Student: The target is 2,3-dihydroxy-2,3-dihydro-p-cumate dehydrogenase: MSLQGKVAVVTGGGSGIGRAICLQLANDGAAVSVWDLNADSAEETVALISANGGKAIACVGDASSKTDIAHSAELTRQAFGPITVLVNNAGISAFIPFMNIEEEAIDRMMAINIKGPMLCCQQVIPDMLAAGWGRIINISSSSAQTGAPMMCHYSASKGGVIAFTKSLGLELAAKGITVNNIPPGFVDTPMLRQSPVDIDKQIEASPMKRAGSPDDIAAACSFLASEQAGYITGLTLGVNGGRVMP

The starting design is a 92-residue minibinder: MLSDDDLEALMRFARRLREALDQLEDGDDADEMAELLGMAYADMSEPAQDVFEEVAGDDDDDDDDAFSFSHDSTERGRRFAERLEERVEELR

Co-folded model of the target and the binder:
Amino acid sequence: MSLQGKVAVVTGGGSGIGRAICLQLANDGAAVSVWDLNADSAEETVALISANGGKAIACVGDASSKTDIAHSAELTRQAFGPITVLVNNAGISAFIPFMNIEEEAIDRMMAINIKGPMLCCQQVIPDMLAAGWGRIINISSSSAQTGAPMMCHYSASKGGVIAFTKSLGLELAAKGITVNNIPPGFVDTPMLRQSPVDIDKQIEASPMKRAGSPDDIAAACSFLASEQAGYITGLTLGVNGGRVMP
Amino acid sequence: MLSDDDLEALMRFARRLREALDQLEDGDDADEMAELLGMAYADMSEPAQDVFEEVAGDDDDDDDDAFSFSHDSTERGRRFAERLEERVEELR
């Protein structure tokens, strides 16, 4: 899908799914601003885009900090112009029995996974309104759709992302701006291979008999960011090989 | 009620948790691993989950040592992994 002339921000774009999204959007023709807390990771993503003839910059900062968000947005506007695509991918997780979750861990989880996306949206929406066009894509989680034991505050934060997507999508629908979310499914990564997950059991349970990849998520982002996706808003677009059918 | 498969799932969890904790100097890897630990736990049978919960809820004299997996607390995770392994060996 062509994104020529678009300026895209991807939070958490220095690694994993975020990097795959950055590479895909740049290959679609967007100028990509890679936002990440880790400078080396963000710069590596920029180098990969540049090596393929794309346009990118790195903006190092905390995507849950209003000050860092404003600074990164200004750097992006100075480099490429008004921001018209936002992918909220930055987030944290934890695996903790509910009764062991401390208050500050709850606050941190909410600050990064739900408040950060809200603040990023607030920063870039004025550009989209001025353009009469925008795309906001939030990366959620299948744990918000099904629940997951030992992950109560994580699942709550990602459930907040899903609900936020619906409300913001409705509010902006008449303004040429769409807001959608993607809950990733079972994705094959090096970390999956090192985990205690019984990969063969998960593959056998999967309708497609295979794991997905970061590129599967990136392809969905490319479509939702495209002009052709303009009638799609408030959607939870599961990319999970049929593992979750809400 | 515990099968050999149940004991193997618990032991695999403990082993992989220790390996993940050896990597916790990288916070990004810790966040991905936390989701995968959740998936592995959710796949356990109810009897295996009961053993897991027993070990996770086994209070030391200090409540600050309660099990959690995060980039900030490698000692809690290591203690849990050791206790889980010990419990599995008792059950064999």
């Amino acid at each position: 899908m062509s994104l020529q002339g678009k300026v895209a921000v991807v939070t958490g774009g220095g690694s994993g799914i975020g990097r795959a999204i950055c590479l895909q959007l740049a290959n679609d023709g967007a100028a990509v601003s890679v936002w990440d807390l880790n400078a080396d990771s963000a710069e590596e993503t920029v180098a990969l885009i540049s090596a393929n003839g794309g346009k990118a910059i790195a903006c190092v900062g905390d995507a849950s900090s209003k000050t860092d968000i404003a600074h990164s947005a200004e750097l992006t506007r100075q480099a490429f112009g008004p921001i018209t695509v936002l992918v909220n991918n930055a987030g944290i997780s934890a695996f903790i029995p509910f009764m062991n979750i401390e208050e500050e861990a709850i606050d941190r989880m909410m600050a990064i996974n739900i408040k950060g996306p809200m603040l990023c949206c607030q920063q870039v929406i004025p550009d989209m309104l001025a353009a009469g066009w925008g795309r906001i894509i939030n990366i959620s989680s299948s744990s918000a759709q099904t629940g997951a034991p030992m992950m109560c505050h994580y699942s709550a934060s990602k459930g907040g992302v899903i609900a936020f997507t619906k409300s913001l999508g409705l509010e902006l629908a008449a303004k040429g701006i769409t807001v959608n979310n993607i809950p990733p499914g079972f994705v094959d990564t090096p970390m999956l291979r090192q985990s205690p997950v019984d990969i063969d059991k998960q593959i056998e349970a999967s309708p497609m008999k295979r794991a997905g990849s970061p590129d599967d998520i990136a392809a969905a982002c490319s479509f939702l960011a495209s002009e052709q996706a303009g009638y799609i808003t408030g959607l939870t677009l599961g990319v999970n090989g049929g593992r979750v059918m809400p | 009620m515990l099968s050999d498969d149940d004991l193997e799932a618990l032991m695999r969890f403990a082993r992989r948790l220790r390996e993940a904790l050896d990597q916790l100097e990288d916070g990004d890897d810790a966040d991905e691993m936390a989701e995968l630990l959740g998936m592995a736990y959710a796949d356990m049978s109810e009897p295996a989950q009961d053993v897991f919960e027993e070990v996770a809820g086994d209070d030391d004299d200090d409540d600050d040592d309660a099990f959690s997996f995060s980039h900030d607390s490698t000692e809690r995770g290591r203690r849990f992994a050791e206790r889980l392994e010990e419990r599995v060996e008792e059950l064999r």

Where does it sit?

Tutor: Its second helix lies between the target's loop around Phe95 and its stretch from Met191 to Val197, reaching toward the target's Tyr154. The first helix and a long binder loop flank it. All structures and binding effects here are computed, not measured.

Student: What does F52M do in the third helix?

Tutor: It gives a predicted loss. Phe52 rests against the target's Phe95 and Met150, while methionine keeps only Phe95, so the ring probably spans this nonpolar patch better. The starting design remains the parent, the design each variant is built on and compared with.

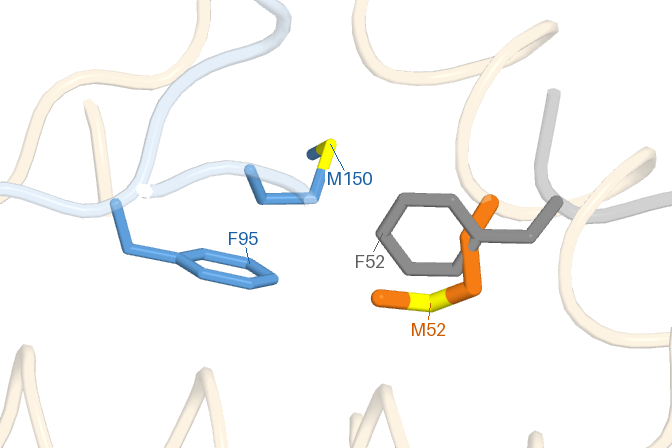
F52M is shown with the old side chain gray, the new one orange, and the target's Phe95 and Met150 blue. The close-ups each come from a single predicted structure, whose polar contacts are dashed; the discussion ignores those that don't recur across predictions.

Student: And D29Y/F67L, both in loops?

Tutor: Predicted affinity decreases, so neither is kept. Tyr29 gives up the aspartate's contact with target Met191. Leu67 still meets the target's Phe95 and Pro97 but loses a backbone hydrogen bond to its Asn100. Either replacement could be responsible.

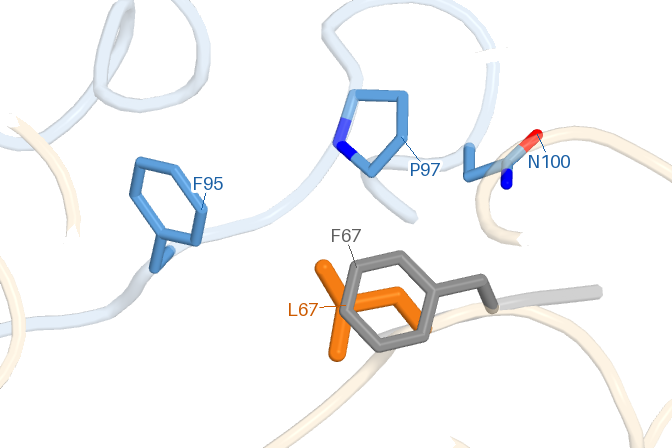
F67L appears beside the target's Phe95, Pro97 and Asn100.

Student: What about F67Q/S68V in the long loop?

Tutor: This variant is predicted to bind more tightly and becomes the parent. Position 67 trades the target's Phe95, Pro97 and Asn100 for its Ile96. Position 68 leaves Ile96 to lie against target Phe95, adding a hydrogen bond between their backbones. Valine favors extended backbones, which may help this pairing, though neither replacement is isolated.

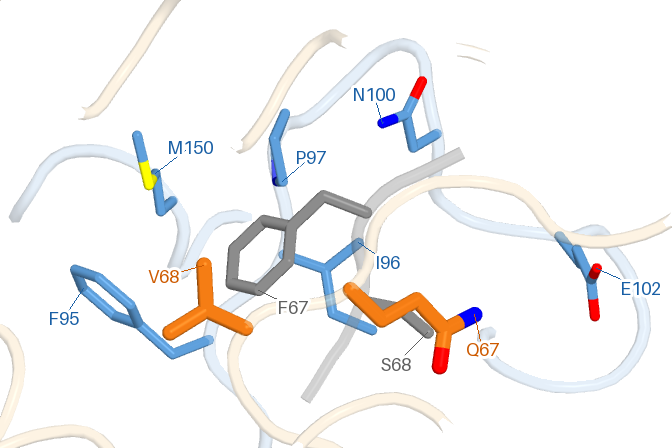
F67Q/S68V is drawn with target residues including Phe95, Ile96 and Pro97.

Student: How does A30E/L37A fare?

Tutor: It brings a large predicted loss and is dropped. Glu30, just before the second helix, pairs its backbone with the target's Gly91 and Ser93, where alanine bonds only to Ser93. Within that helix, Leu37 bridges the target's Phe95 and Pro196, but Ala37 reaches only Phe95. Losing that bridge may outweigh the added bonding.

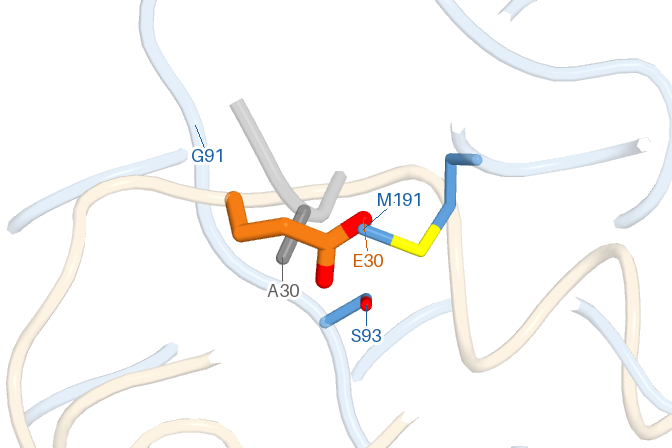
A30E is shown with the target's Gly91, Ser93 and Met191.

Student: And D4A in the first helix?

Tutor: Predicted affinity is essentially unchanged, and the parent stays. Neither aspartate nor alanine makes lasting contact with the target from here.

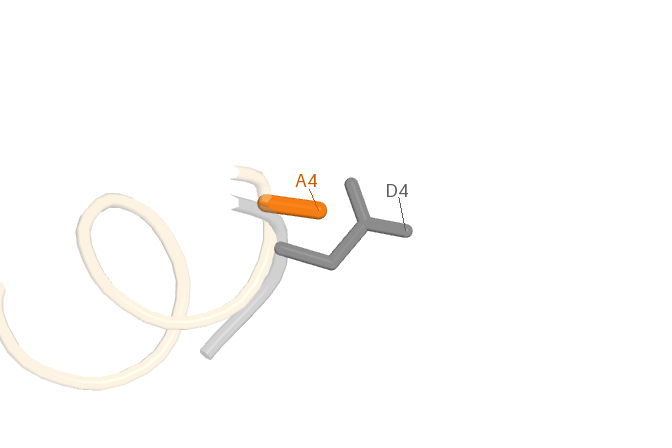
D4A is shown with no target residue near enough to draw.

Student: What happens with F69L in the long loop?

Tutor: It is predicted to bind much more weakly. Both residues pair their backbone with target Phe95, but only phenylalanine also covers the target's Ser93 and Ala94. Its flat ring seems to suit that surface better than a branched chain, and Phe69 stays.

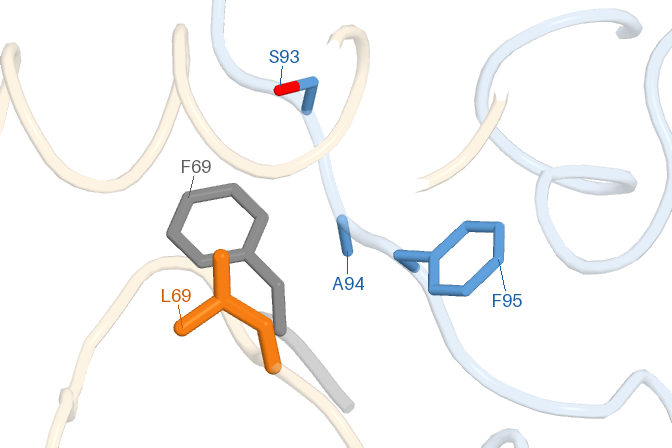
F69L appears with the target's Ser93, Ala94 and Phe95.

Student: And M33N in the second helix?

Tutor: That is computed to be strongly unfavorable, so Met33 remains. Both side chains touch target Met191, so the local contacts alone don't explain it. A polar amide may suit that nonpolar neighbor poorly, and binder Arg16 also loses its hydrogen bonds to the target's backbone.

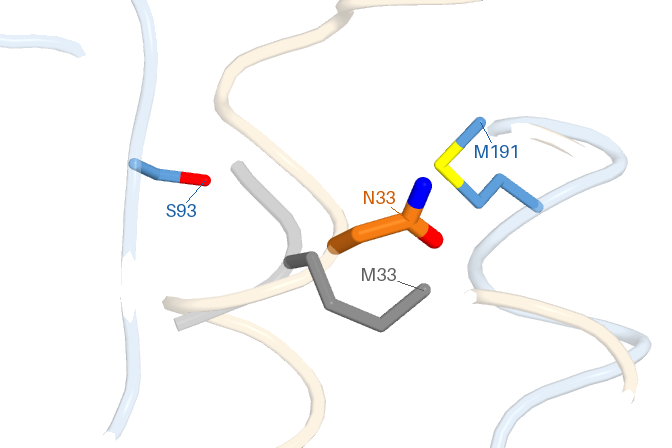
M33N is drawn beside the target's Ser93 and Met191.

Student: What does A20Y/A56V do?

Tutor: Predicted affinity decreases, and the pair is discarded. In the first helix, Ala20 touches target Gln194, whereas tyrosine only grazes target Met191. In the third, Val56 leans on target Pro97 but lacks alanine's backbone hydrogen bond to target Asn100. Their effects can't be separated.

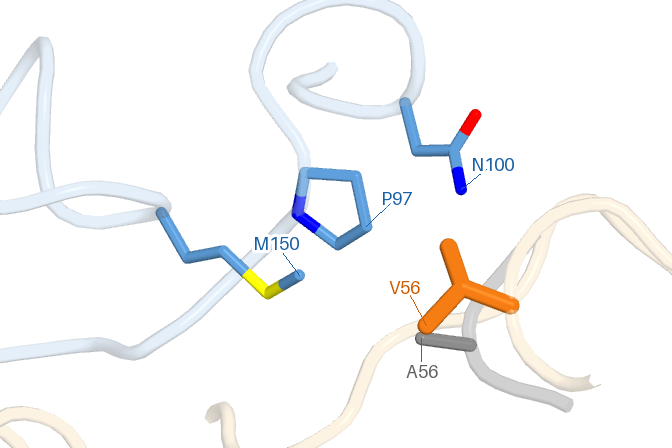
A56V is shown with the target's Pro97, Asn100 and Met150.

Student: How about R76H in the fourth helix?

Tutor: It is computed to be neutral, so the parent keeps arginine. Histidine loses the salt bridge to target Glu102, which suggests that this charge pair contributes little.

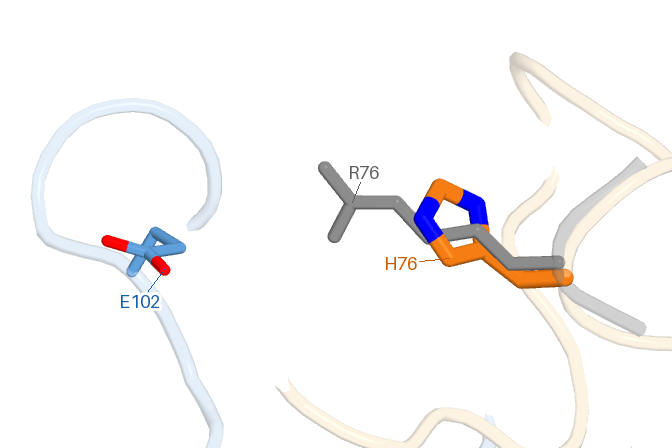
R76H appears with the target's Glu102.

Student: And V68L/S70L in the long loop?

Tutor: Predicted affinity decreases sharply, and neither is carried forward. Leu68 still touches target Phe95 but loses valine's backbone pairing with it. Leu70 gives up serine's faint contacts with the target's Ser93, Ala94 and Ile96. Together they probably disturb how the two loops align.

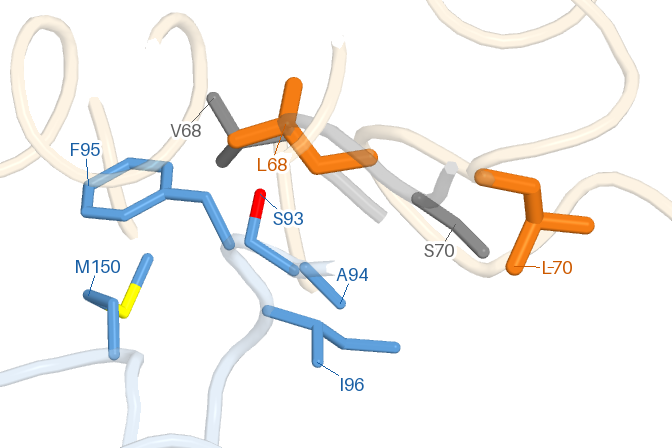
V68L/S70L is drawn with target residues Ser93 through Ile96 and Met150.

Student: What about A40W in the second helix?

Tutor: The predicted loss is large, so alanine stays. Ala40 sits against the target's Pro196 and Val197. With tryptophan the binder can't be placed reliably, so its contacts are unknown, but the bulky ring plausibly lacks room.

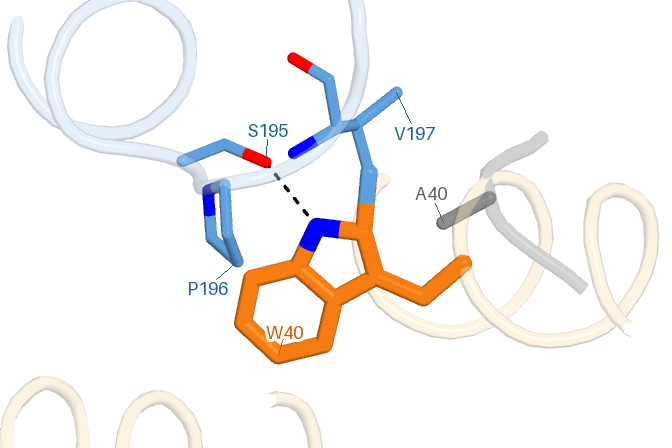
A40W is shown with the target's Ser195, Pro196 and Val197.

Student: And E35L/D43L, along the same helix?

Tutor: This variant is predicted to bind far more weakly and is set aside. Glu35 hydrogen-bonds to the target's Ser141 and lies against its Met151 and Tyr154, while Leu35 makes only glancing contacts. Leu43 stays beside the target's Lys201 and Gln202 without aspartate's hydrogen bonds to them. One or both positions likely need a polar group.

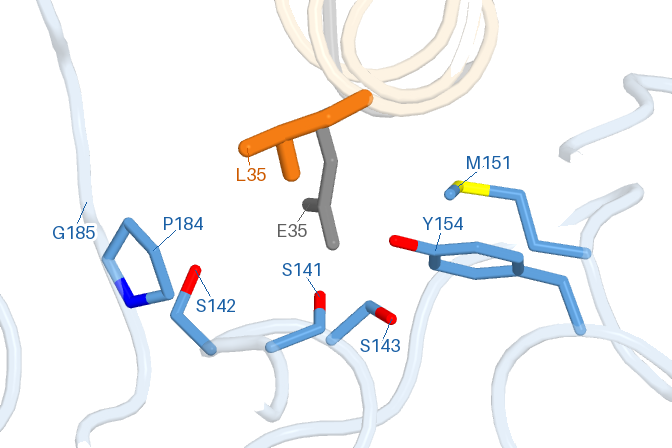
E35L appears among target residues including Ser141, Met151 and Tyr154.

Student: What does L36I/A40Y do there?

Tutor: It is computed to be strongly unfavorable, and the parent stands. Ile36 keeps the target's Met191, Leu192 and Val197 but loses its Ser195. Tyr40 keeps alanine's partners, while binder Arg16 loses its bonds to the target's backbone. Crowding at position 40 would fit the tryptophan result, though isoleucine may contribute.

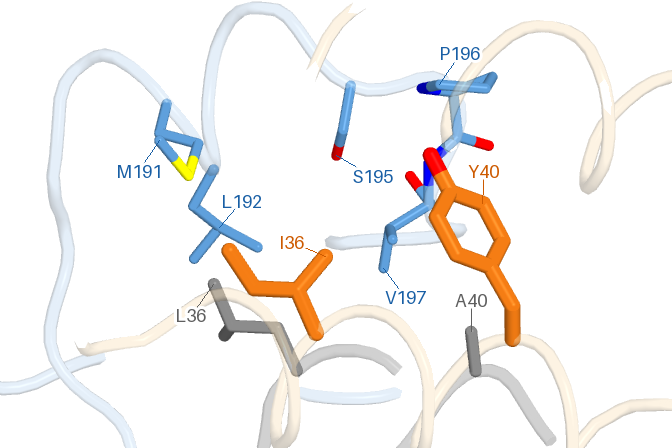
L36I/A40Y is drawn with the target's Met191, Leu192, Ser195, Pro196 and Val197.

Student: And M39S, also in that helix?

Tutor: It gives a predicted loss, so Met39 is retained. Methionine reaches the target's Phe186 and Gln202, whereas serine merely brushes its Val197 and Gln202. Serine is probably too short to fill the space by the aromatic ring.

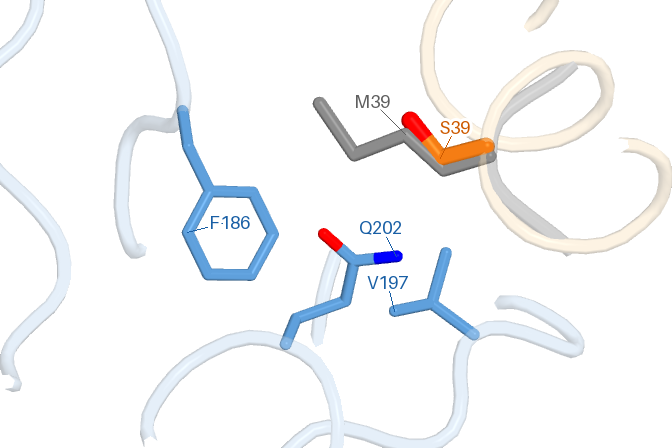
M39S is shown with the target's Phe186, Val197 and Gln202.

Student: How about D31E, at the start of that helix?

Tutor: Predicted affinity increases, and this variant becomes the parent. Asp31 already touches the target's Gly91, hydrogen-bonds to its Ser93 and Tyr154, and forms a salt bridge with its Lys158. Glutamate keeps all that and also nestles against the target's Ile92 and Tyr154. The extra methylene seems to improve the fit while preserving the charge. Elsewhere, binder Arg12 gains hydrogen bonds to the target's backbone.

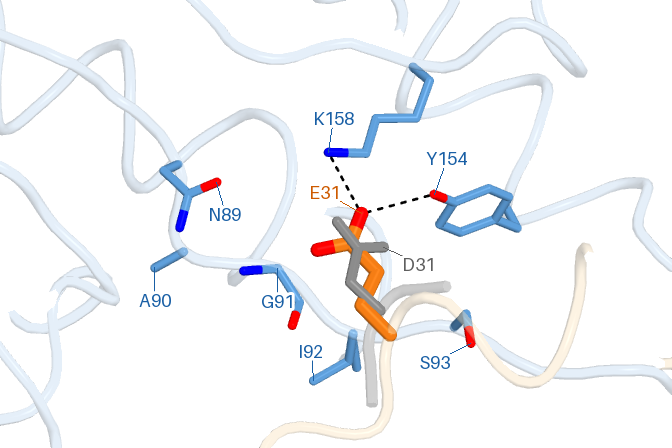
D31E appears with target residues including Ile92, Tyr154 and Lys158.

Student: What happens with A20L/G38L, in the first and second helices?

Tutor: Predicted binding is about the same, so neither is adopted. The original residues scarcely reach the target. Leu20 meets its Met191, Gln194 and Ser195, and Leu38 its Phe95, Ala148, Pro149 and Met151. However, binder Arg16, Glu31 and Ala34 lose contacts, which may offset the added packing.

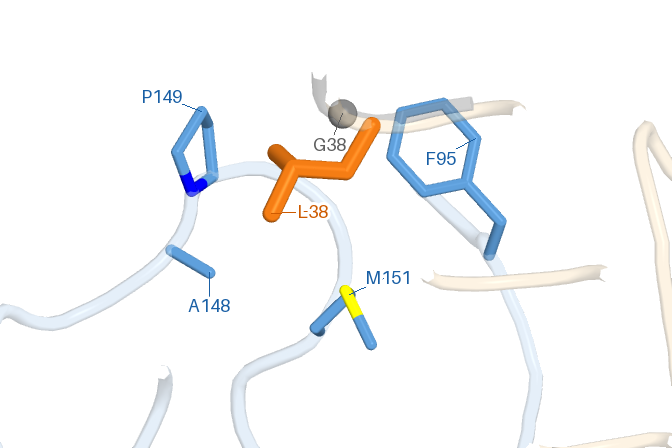
G38L is drawn with the target's Phe95, Ala148, Pro149 and Met151.

Student: And D61R in the long loop?

Tutor: The charge reversal is computed to make no clear difference and isn't kept. Neither side chain engages the target consistently.

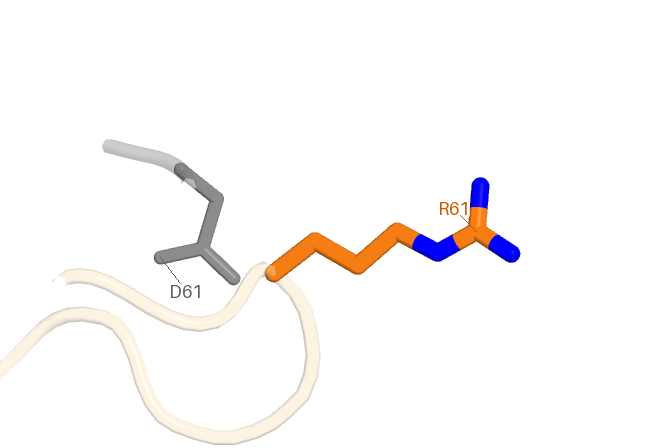
D61R is shown with the old binder laid onto the new pose and no target residue near enough to draw.

Student: Which design comes out best overall?

Tutor: The one carrying D31E/F67Q/S68V, which has a confidently modelled interface and is predicted to bind much more tightly than the start: MLSDDDLEALMRFARRLREALDQLEDGDDAEEMAELLGMAYADMSEPAQDVFEEVAGDDDDDDDDAQVFSHDSTERGRRFAERLEERVEELR

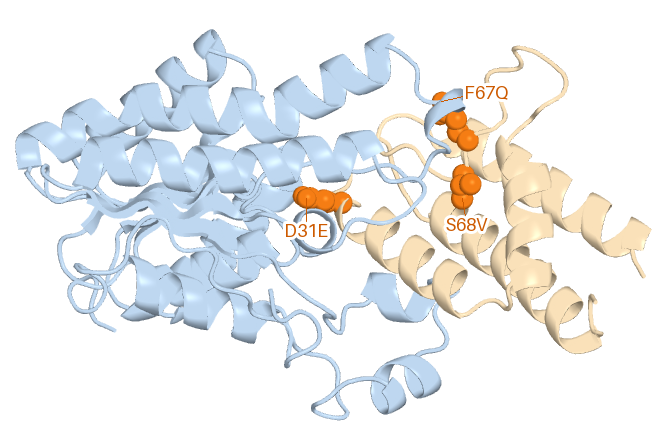
The final complex shows the target in pale blue and the binder in pale orange, with side chains that differ from the start as orange spheres.

Student: So what does this target want from a binder?

Tutor: The predictions favor a second helix that combines polar anchors with fitted nonpolar side chains. That means glutamate at binder position 31, facing the target's Tyr154 and Lys158, methionines at 33 and 39, and a small residue at 40. Paired replacements suggest, less firmly, keeping the binder's Glu35, Leu36, Leu37 and Asp43.

Around the target's Phe95, they favor phenylalanines at binder positions 52 and 69, and Gln67 with Val68 in a loop that pairs with the target's backbone.

They argue against bulk at 40, shortening the nonpolar side chains of the second helix, swapping its hydrogen-bonding acids for leucine, and disturbing the loop pairing. Extra contact alone need not bring a predicted gain, and the replacements at binder positions 4, 61 and 76 leave predicted affinity about where it is.